The target is a bacterial acyl carrier protein, a small protein of the kind that ferries growing acyl chains between enzymes. The site in question runs across helices and neighbouring loops, where hydrophobic side chains sit among acidic ones.

Target sequence: MTVTANETFAADAVAAHLKQFIVDALFIDMEPAEITDDMLLGTDVGVDSLGFAELLAHLEDEYGISVTDGEFVPDNFATVGRIVALVGRKLAG

The starting design is a helical minibinder of 88 residues: SEEEELRELLERYREASEHVMGKYPEGSRVYRFFERMYEILDEALEREEVDIEELIEELEELKEEYPDVVEKNWPAKIHFDVVEELKR

Computed backbone of the complex, before any changes:
Amino acid sequence: MTVTANETFAADAVAAHLKQFIVDALFIDMEPAEITDDMLLGTDVGVDSLGFAELLAHLEDEYGISVTDGEFVPDNFATVGRIVALVGRKLAG
Amino acid sequence: SEEEELRELLERYREASEHVMGKYPEGSRVYRFFERMYEILDEALEREEVDIEELIEELEELKEEYPDVVEKNWPAKIHFDVVEELKR
Repeated sequence: MTVTANETFAADAVAAHLKQFIVDALFIDMEPAEITDDMLLGTDVGVDSLGFAELLAHLEDEYGISVTDGEFVPDNFATVGRIVALVGRKLAG
Repeated sequence: SEEEELRELLERYREASEHVMGKYPEGSRVYRFFERMYEILDEALEREEVDIEELIEELEELKEEYPDVVEKNWPAKIHFDVVEELKR
């Protein structure tokens, strides 16, 4: 068995990767470092409806998790910090 | 070009619709909503040029058939915000 990042969940690495994805793939006019973990992705960052759907697909592909309909809700997707927490919970389960 | 940018946007929206659709039971109203959205976008993209007015009309009709879904299902609600973008 090889040691992977998933054996020691690296929340800061997930957050950094997510911020890069948001800027690059969702075309947000910010530097990734300008996105803090507690900024509202909808209103503060400007992620639109398509962006949230693409975030969902990205998280599932990148981390091999399955986000349920009950989990794809604003409480879990409002901020980078909340998304990182969701990813951590899904990887632990 | 503007047409290429529109087509790329609709292609992403079509793929997102199919992905989100898979989160729900087959035969549920939410599944049907996203399935119909996928079909509408797919047909629009088969044309040489997208007919924006016809696309908006079809999407508005879809909303009229599934008002419960658009009102209460967060993914469907956020997908429909883009319809307002098309009207600009």

All structures and binding outcomes here are computed rather than measured. Each variant is made from the best design so far, the current lead, and compared with it. Swaps are always in the binder, and target residues are marked as such.

Q: Are Y24->H and P75->G together likely to harm binding?

A: No, they are predicted to help a great deal. In a binder loop, Y24 rests against the target's D69, whereas histidine hydrogen-bonds to it, and the binder's N73 adds a second bond to the same acid. In helix 5, glycine gives up most of proline's contact with target F72. Nearby, I78 picks up target A53 and F72 but loses a backbone hydrogen bond to target S49, and H19 leaves target L56.

Better pairing with the acid and a resettled helix 5 may both contribute, though their effects can't be separated. This variant becomes the current lead.

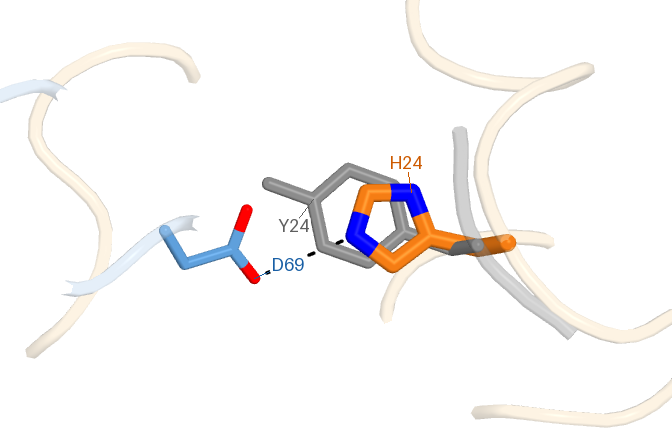
Y24->H beside target D69, with the old binder laid onto the new pose, the old side chain in gray, the new one in orange and target residues in blue. Dashes in these pictures mark polar contacts in a single prediction; a bond that most other predictions lack is treated as absent in the text.

Q: Would you expect V20->L to loosen the binder's hold?

A: No, the predicted hold is much tighter. V20, in helix 1, has no steady contact with the target, while leucine, one carbon longer, just reaches target L56. It may fill a little hydrophobic space or steady the helix, but so faint a contact hardly explains so large a gain. L20 is carried forward.

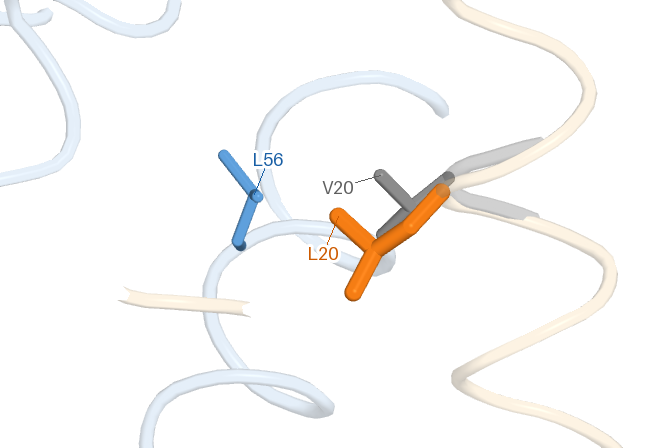
V20->L with target L56.

Q: How would you sum up the binding consequence of R12->N?

A: Predicted binding is sharply reduced. From helix 1, arginine lies against target L50 and forms a salt bridge with target E54. Asparagine keeps the leucine contact, but it is short and uncharged, and the bridge disappears. I78 also loses target A53 and F72. The missing charge pair is the likeliest cause, and R12 stays.

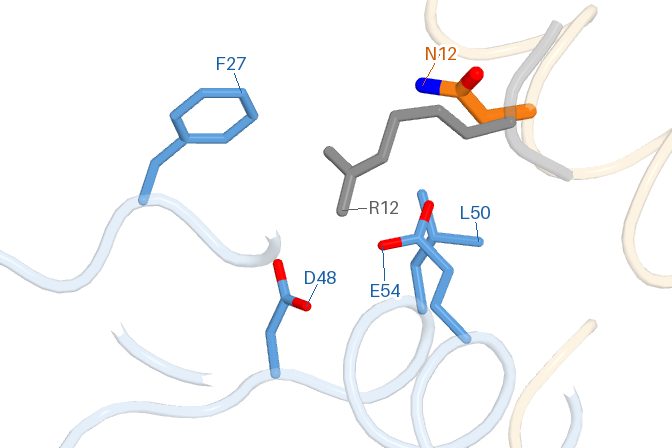
R12->N with target F27, D48, L50 and E54.

Q: How would you characterise the effect of H24->S with V50->I?

A: Unfavourable: modelled binding suffers. H24 both touches and hydrogen-bonds to target D69, and serine appears too short to do either. The binder's loop position 50 makes no lasting target contact with either side chain, which points toward the histidine's loss without proving it. A new contact between H19 and target E60 doesn't compensate, and both swaps are dropped.

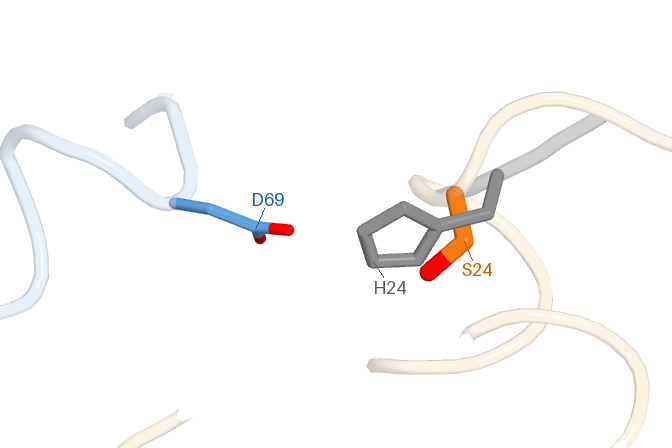
H24->S with target D69.

Q: Is L9->N plus Y13->F likely to be harmful to binding?

A: Yes, likely very harmful. Both positions are in helix 1, near target L50. Position 9 only grazes that leucine before and after, while the ring at 13 goes from solid contact to a light touch. R12 gains packing against target E54, and V82 against target L50, to no avail. Weaker ring packing could be responsible, as could a polar asparagine unsettling the helix. The current lead stands.

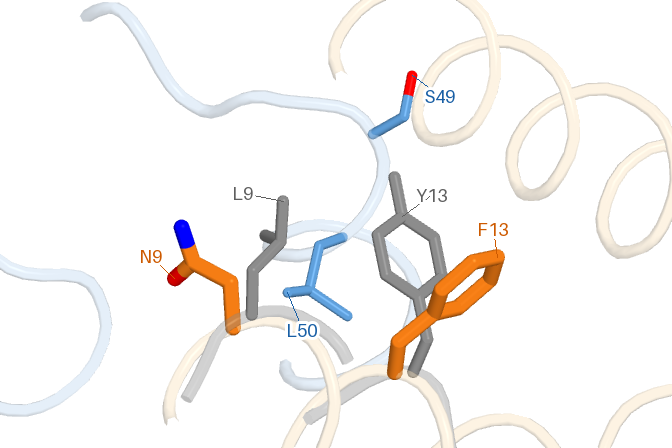
Y13->F and L9->N with target S49 and L50.

Q: Would you expect H24->Y and W74->M to weaken the hold on the target?

A: Yes, the computed hold loosens greatly. Tyrosine preserves the loop's packing and hydrogen bond with target D69, although N73 loses its bond to that acid. In helix 5, tryptophan spreads across the target's F52, F72, V73, P74 and F77, and methionine retains only F72 of these. The flexible chain may be surrendering contact with nothing gained in return, but the tyrosine could share the blame. Neither swap is kept.

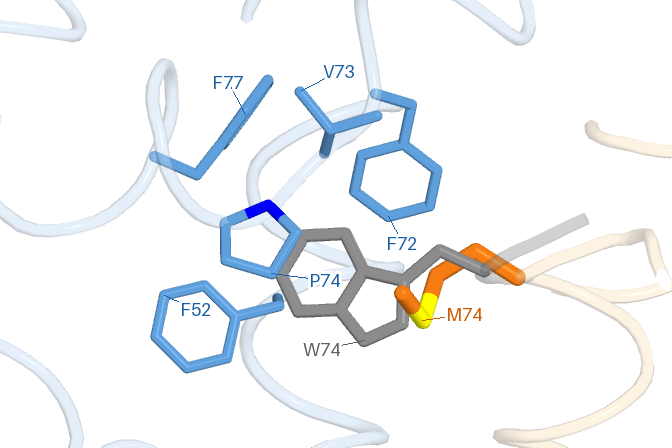
W74->M with the target's F52, F72, V73, P74 and F77.

Q: What, in short, do V70->I and W74->P mean for binding?

A: Predicted binding is enhanced. Position 70, in helix 4, has no stable target contact either way. Proline trades tryptophan's broad hydrophobic footprint for contact with target D69 and F72, and I78 lets go of target A53 and F72. In exchange, K23 settles against target L56, while K77 and D81 each gain a backbone-mediated hydrogen bond with target S49.

Proline often suits the start of a helix, so it may reseat helix 5, though an internal effect of I70 is also possible. Both swaps join the current lead.

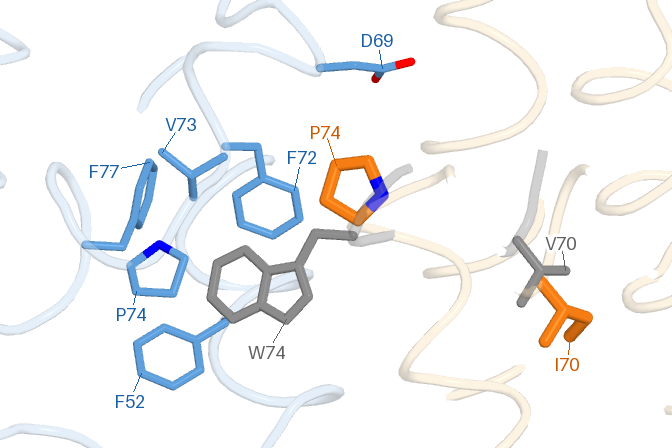
W74->P and V70->I with the target's F52, D69, F72, V73, P74 and F77.

Q: What sort of effect do A16->V and K77->E have?

A: Neutral: predicted binding is about the same. In helix 1, alanine skims target L50 and A53, while valine presses against both and target E54. In helix 5, position 77 exchanges its backbone hydrogen bond with target S49 for simple packing. A gain and a loss may cancel, or neither may matter much. The current lead is unchanged.

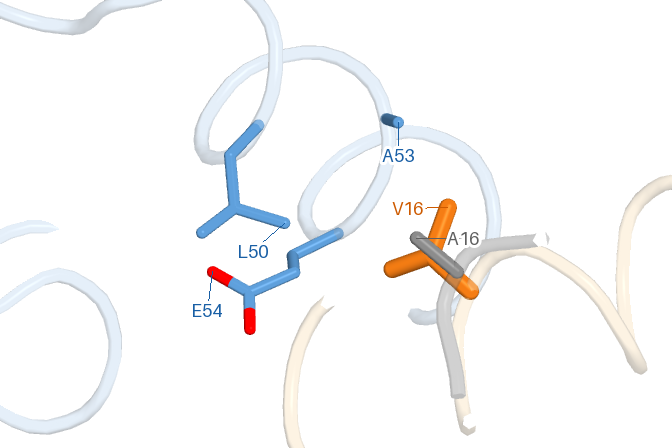
A16->V with target L50, A53 and E54.

Q: Is R12->L likely to hurt binding?

A: Yes, the predicted harm is large. In the current lead, this helix 1 arginine lies along target F27 and L50 and pairs with target E54. With leucine, the binder can't be placed reliably, so there are no new contacts to read. As with asparagine, the result suggests that the position needs reach and positive charge, which hydrophobicity alone can't replace. R12 remains.

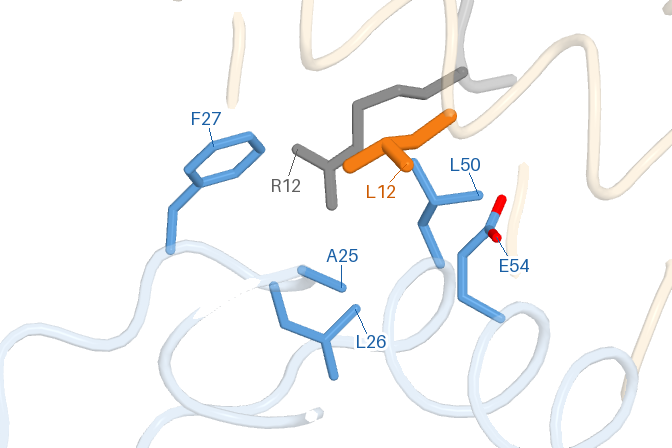
R12->L with target A25, L26, F27, L50 and E54.

Q: Would you expect H24->K with G75->M to loosen the binder's grip?

A: Yes, the modelled grip is far looser. Lysine turns the loop's hydrogen bond with target D69 into a salt bridge. Methionine in helix 5 meets target A53 and F72, where glycine only brushes the latter. However, the binder's P74 loses target D69 and F72, and K23 loses target L56. Bulk at 75 may displace its neighbours, though the lysine's part is unresolved. Both swaps are discarded.

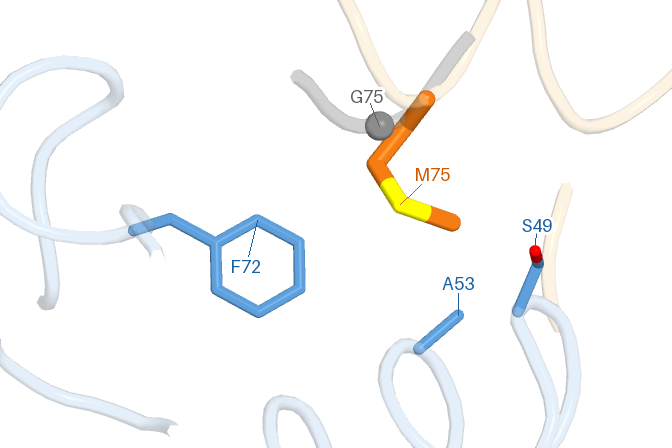
G75->M with target S49, A53 and F72.

Q: How would you summarise the consequence of D81->E and E85->R?

A: Binding is predicted to improve. Both original helix 5 residues put negative charge near target D48, and arginine at 85 converts one of those repulsions into a salt bridge. Glutamate at 81 is still close to that acid, but now packs against target D48 and S49. Where aspartate hydrogen-bonds to the side chain and backbone of target S49, the longer glutamate bonds to the backbones of target S49 and L50.

K77 loses its bond to target S49 along the way. Either swap could plausibly help, and both are carried forward.

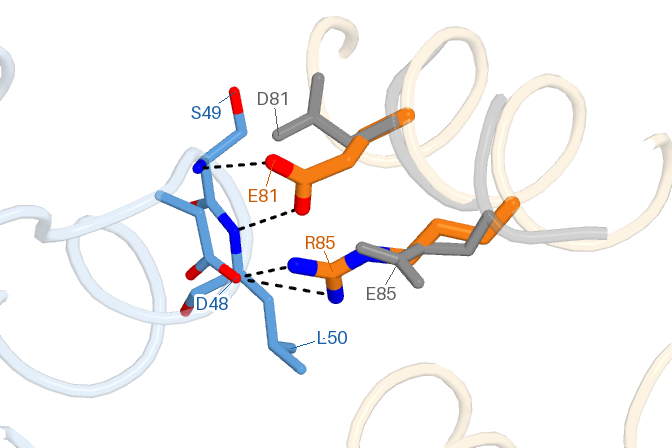
D81->E and E85->R with target D48, S49 and L50.

Q: How would you describe the effect of R36->E with D68->E?

A: Neutral: computed binding is essentially unaltered. Position 36 is in helix 2 and position 68 in helix 4, and neither engages the target steadily before or after. That probably explains why even a charge reversal passes unnoticed. The current lead stays as it is.

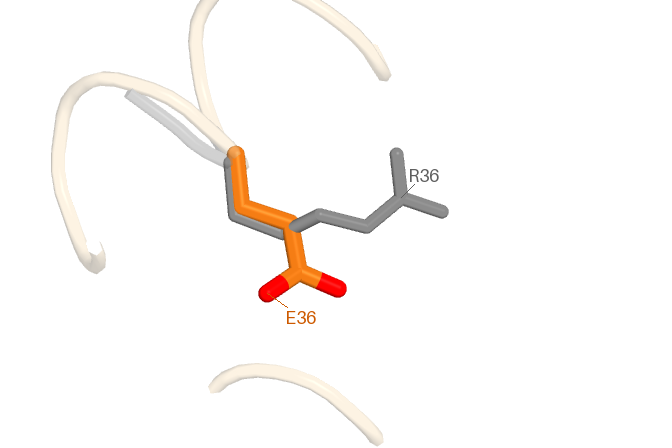
R36->E, with no target residue near enough to be drawn.

Q: Are Y13->T and R85->M likely to be harmful?

A: Yes, binding is likely to suffer. In helix 1, the small threonine scarcely reaches target L50, on which tyrosine rests. In helix 5, uncharged methionine forfeits the salt bridge to target D48. I78 also comes off target S49, while R12 adds packing on target E54. Each swap weakens or removes a contact, so either could account for the decline, and neither is kept.

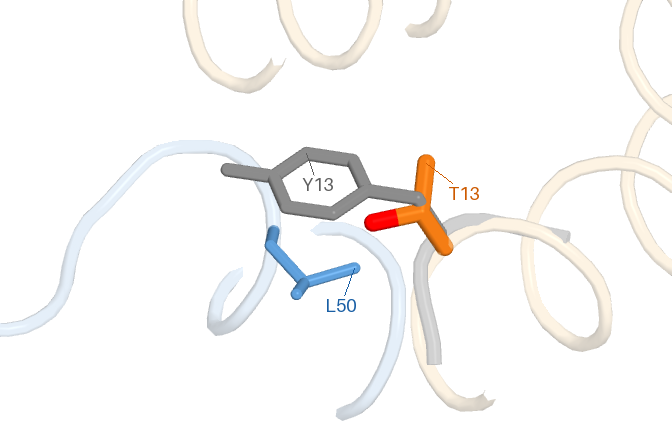
Y13->T with target L50.

Q: Would you expect Y13->K and P74->D to loosen the hold?

A: Yes, the predicted hold is much weaker, and no trustworthy binding arrangement emerges. In the current lead, Y13 in helix 1 covers target L50, and proline in helix 5 sits against target D69 and F72. Lysine would bring charge to a hydrophobic contact, and aspartate would put one acid beside another, but these are inferences from the old structure. The current lead is retained.

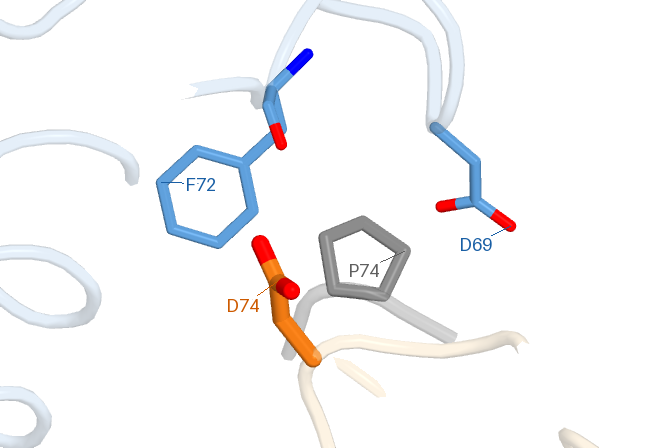
P74->D with target D69 and F72, the variant laid onto the earlier design's pose.

Q: What is the upshot for binding of A16->L with R85->Q?

A: Modelled binding is greatly reduced. Leucine in helix 1 leans on target A53 but lacks alanine's light touch on target L50, and glutamine in helix 5 loses the salt bridge to target D48. Elsewhere, E8, R12 and H19 gain packing on target F27, E54 and E60 respectively. Meanwhile K23 leaves target L56, and both H24 and N73 lose their bonds to target D69.

The larger residue may tilt helix 1, compounding the lost charge pair. Both swaps are set aside.

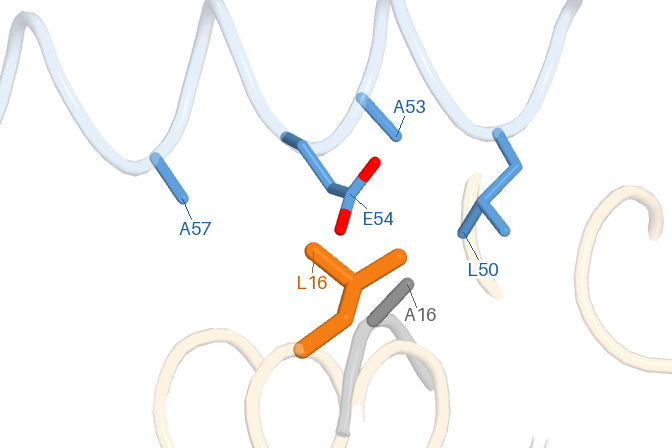
A16->L with target L50, A53, E54 and A57.

Q: How would you characterise K23->I together with I78->F?

A: Strongly unfavourable: predicted binding falls far, and the binder finds no dependable placement. K23, in helix 1, lies against target L56 and E60, forms a salt bridge with the latter and hydrogen-bonds to the backbone of target V67. Isoleucine can make neither polar interaction. In helix 5, phenylalanine might crowd target S49, which I78 touches. Either could be the cause, and the current lead holds.

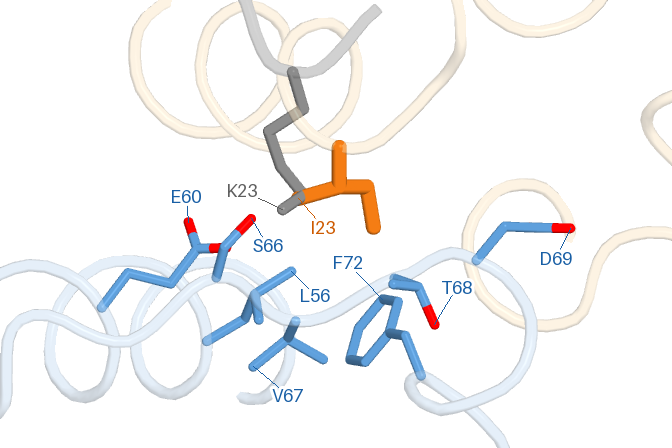
K23->I with target L56, E60, S66, V67, T68, D69 and F72.

Q: Is R85->K likely to harm binding?

A: No, it is likely neutral. Lysine makes the same salt bridge from helix 5 to target D48 that arginine does. This suggests that positive charge matters more here than the exact side chain, which fits the poorer variants carrying methionine or glutamine. With no clear gain, R85 stays.

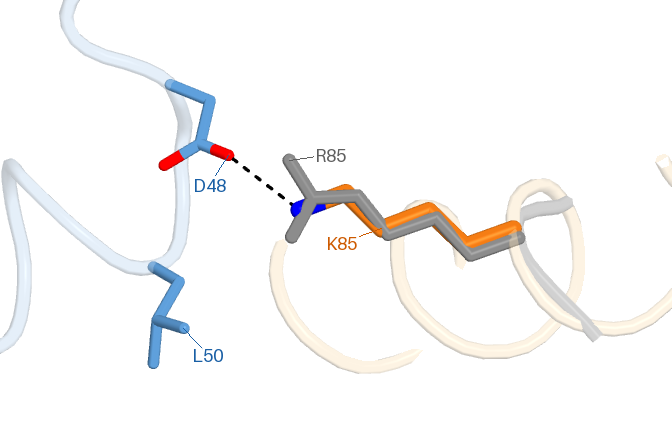
R85->K with target D48 and L50.

The best design overall carries V20->L, Y24->H, V70->I, W74->P, P75->G, D81->E and E85->R. It is predicted to bind far better than the start, and its interface is modelled with confidence.

Final sequence: SEEEELRELLERYREASEHLMGKHPEGSRVYRFFERMYEILDEALEREEVDIEELIEELEELKEEYPDVIEKNPGAKIHFEVVERLKR

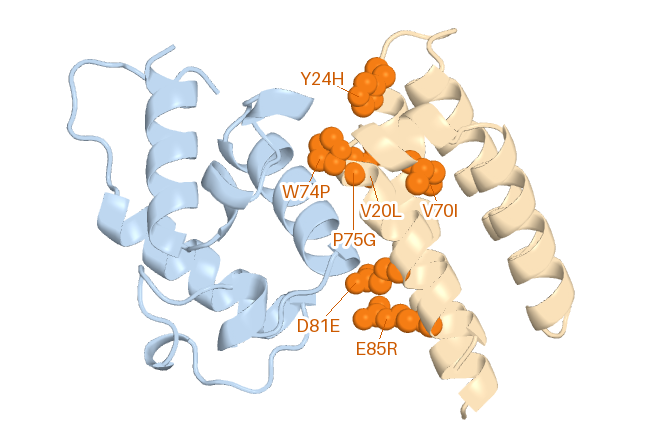
The whole final complex, with the target in pale blue, the binder in pale orange and side chains that differ from the start as orange spheres.

The predictions favour a binder that gives this target's acids well-placed partners. That means arginine at 12 for target E54, H19 and K23 for target E60, and arginine or lysine at 85 for target D48. Target D69 is served by hydrogen bonds from H24 and N73. An acid can still fit when it has hydrogen bonds to make, as E81 does with the backbone of target S49 and L50.

Among those polar contacts, the favoured packing comes from Y13 on target L50, leucine at 20 near target L56, proline at 74 on target F72 and I78 on target S49. Positions 12, 20 and 85 have the cleanest evidence, since each is changed alone, while the other preferences rest on paired swaps or modelled contacts.

The predictions argue against removing the positive charges at 12, 23 or 85, replacing Y13, shortening H24, putting an acid at 74, or adding bulk such as leucine at 16, methionine at 75 or phenylalanine at 78. A larger side chain seems worthwhile here only when the surrounding network of contacts largely survives it.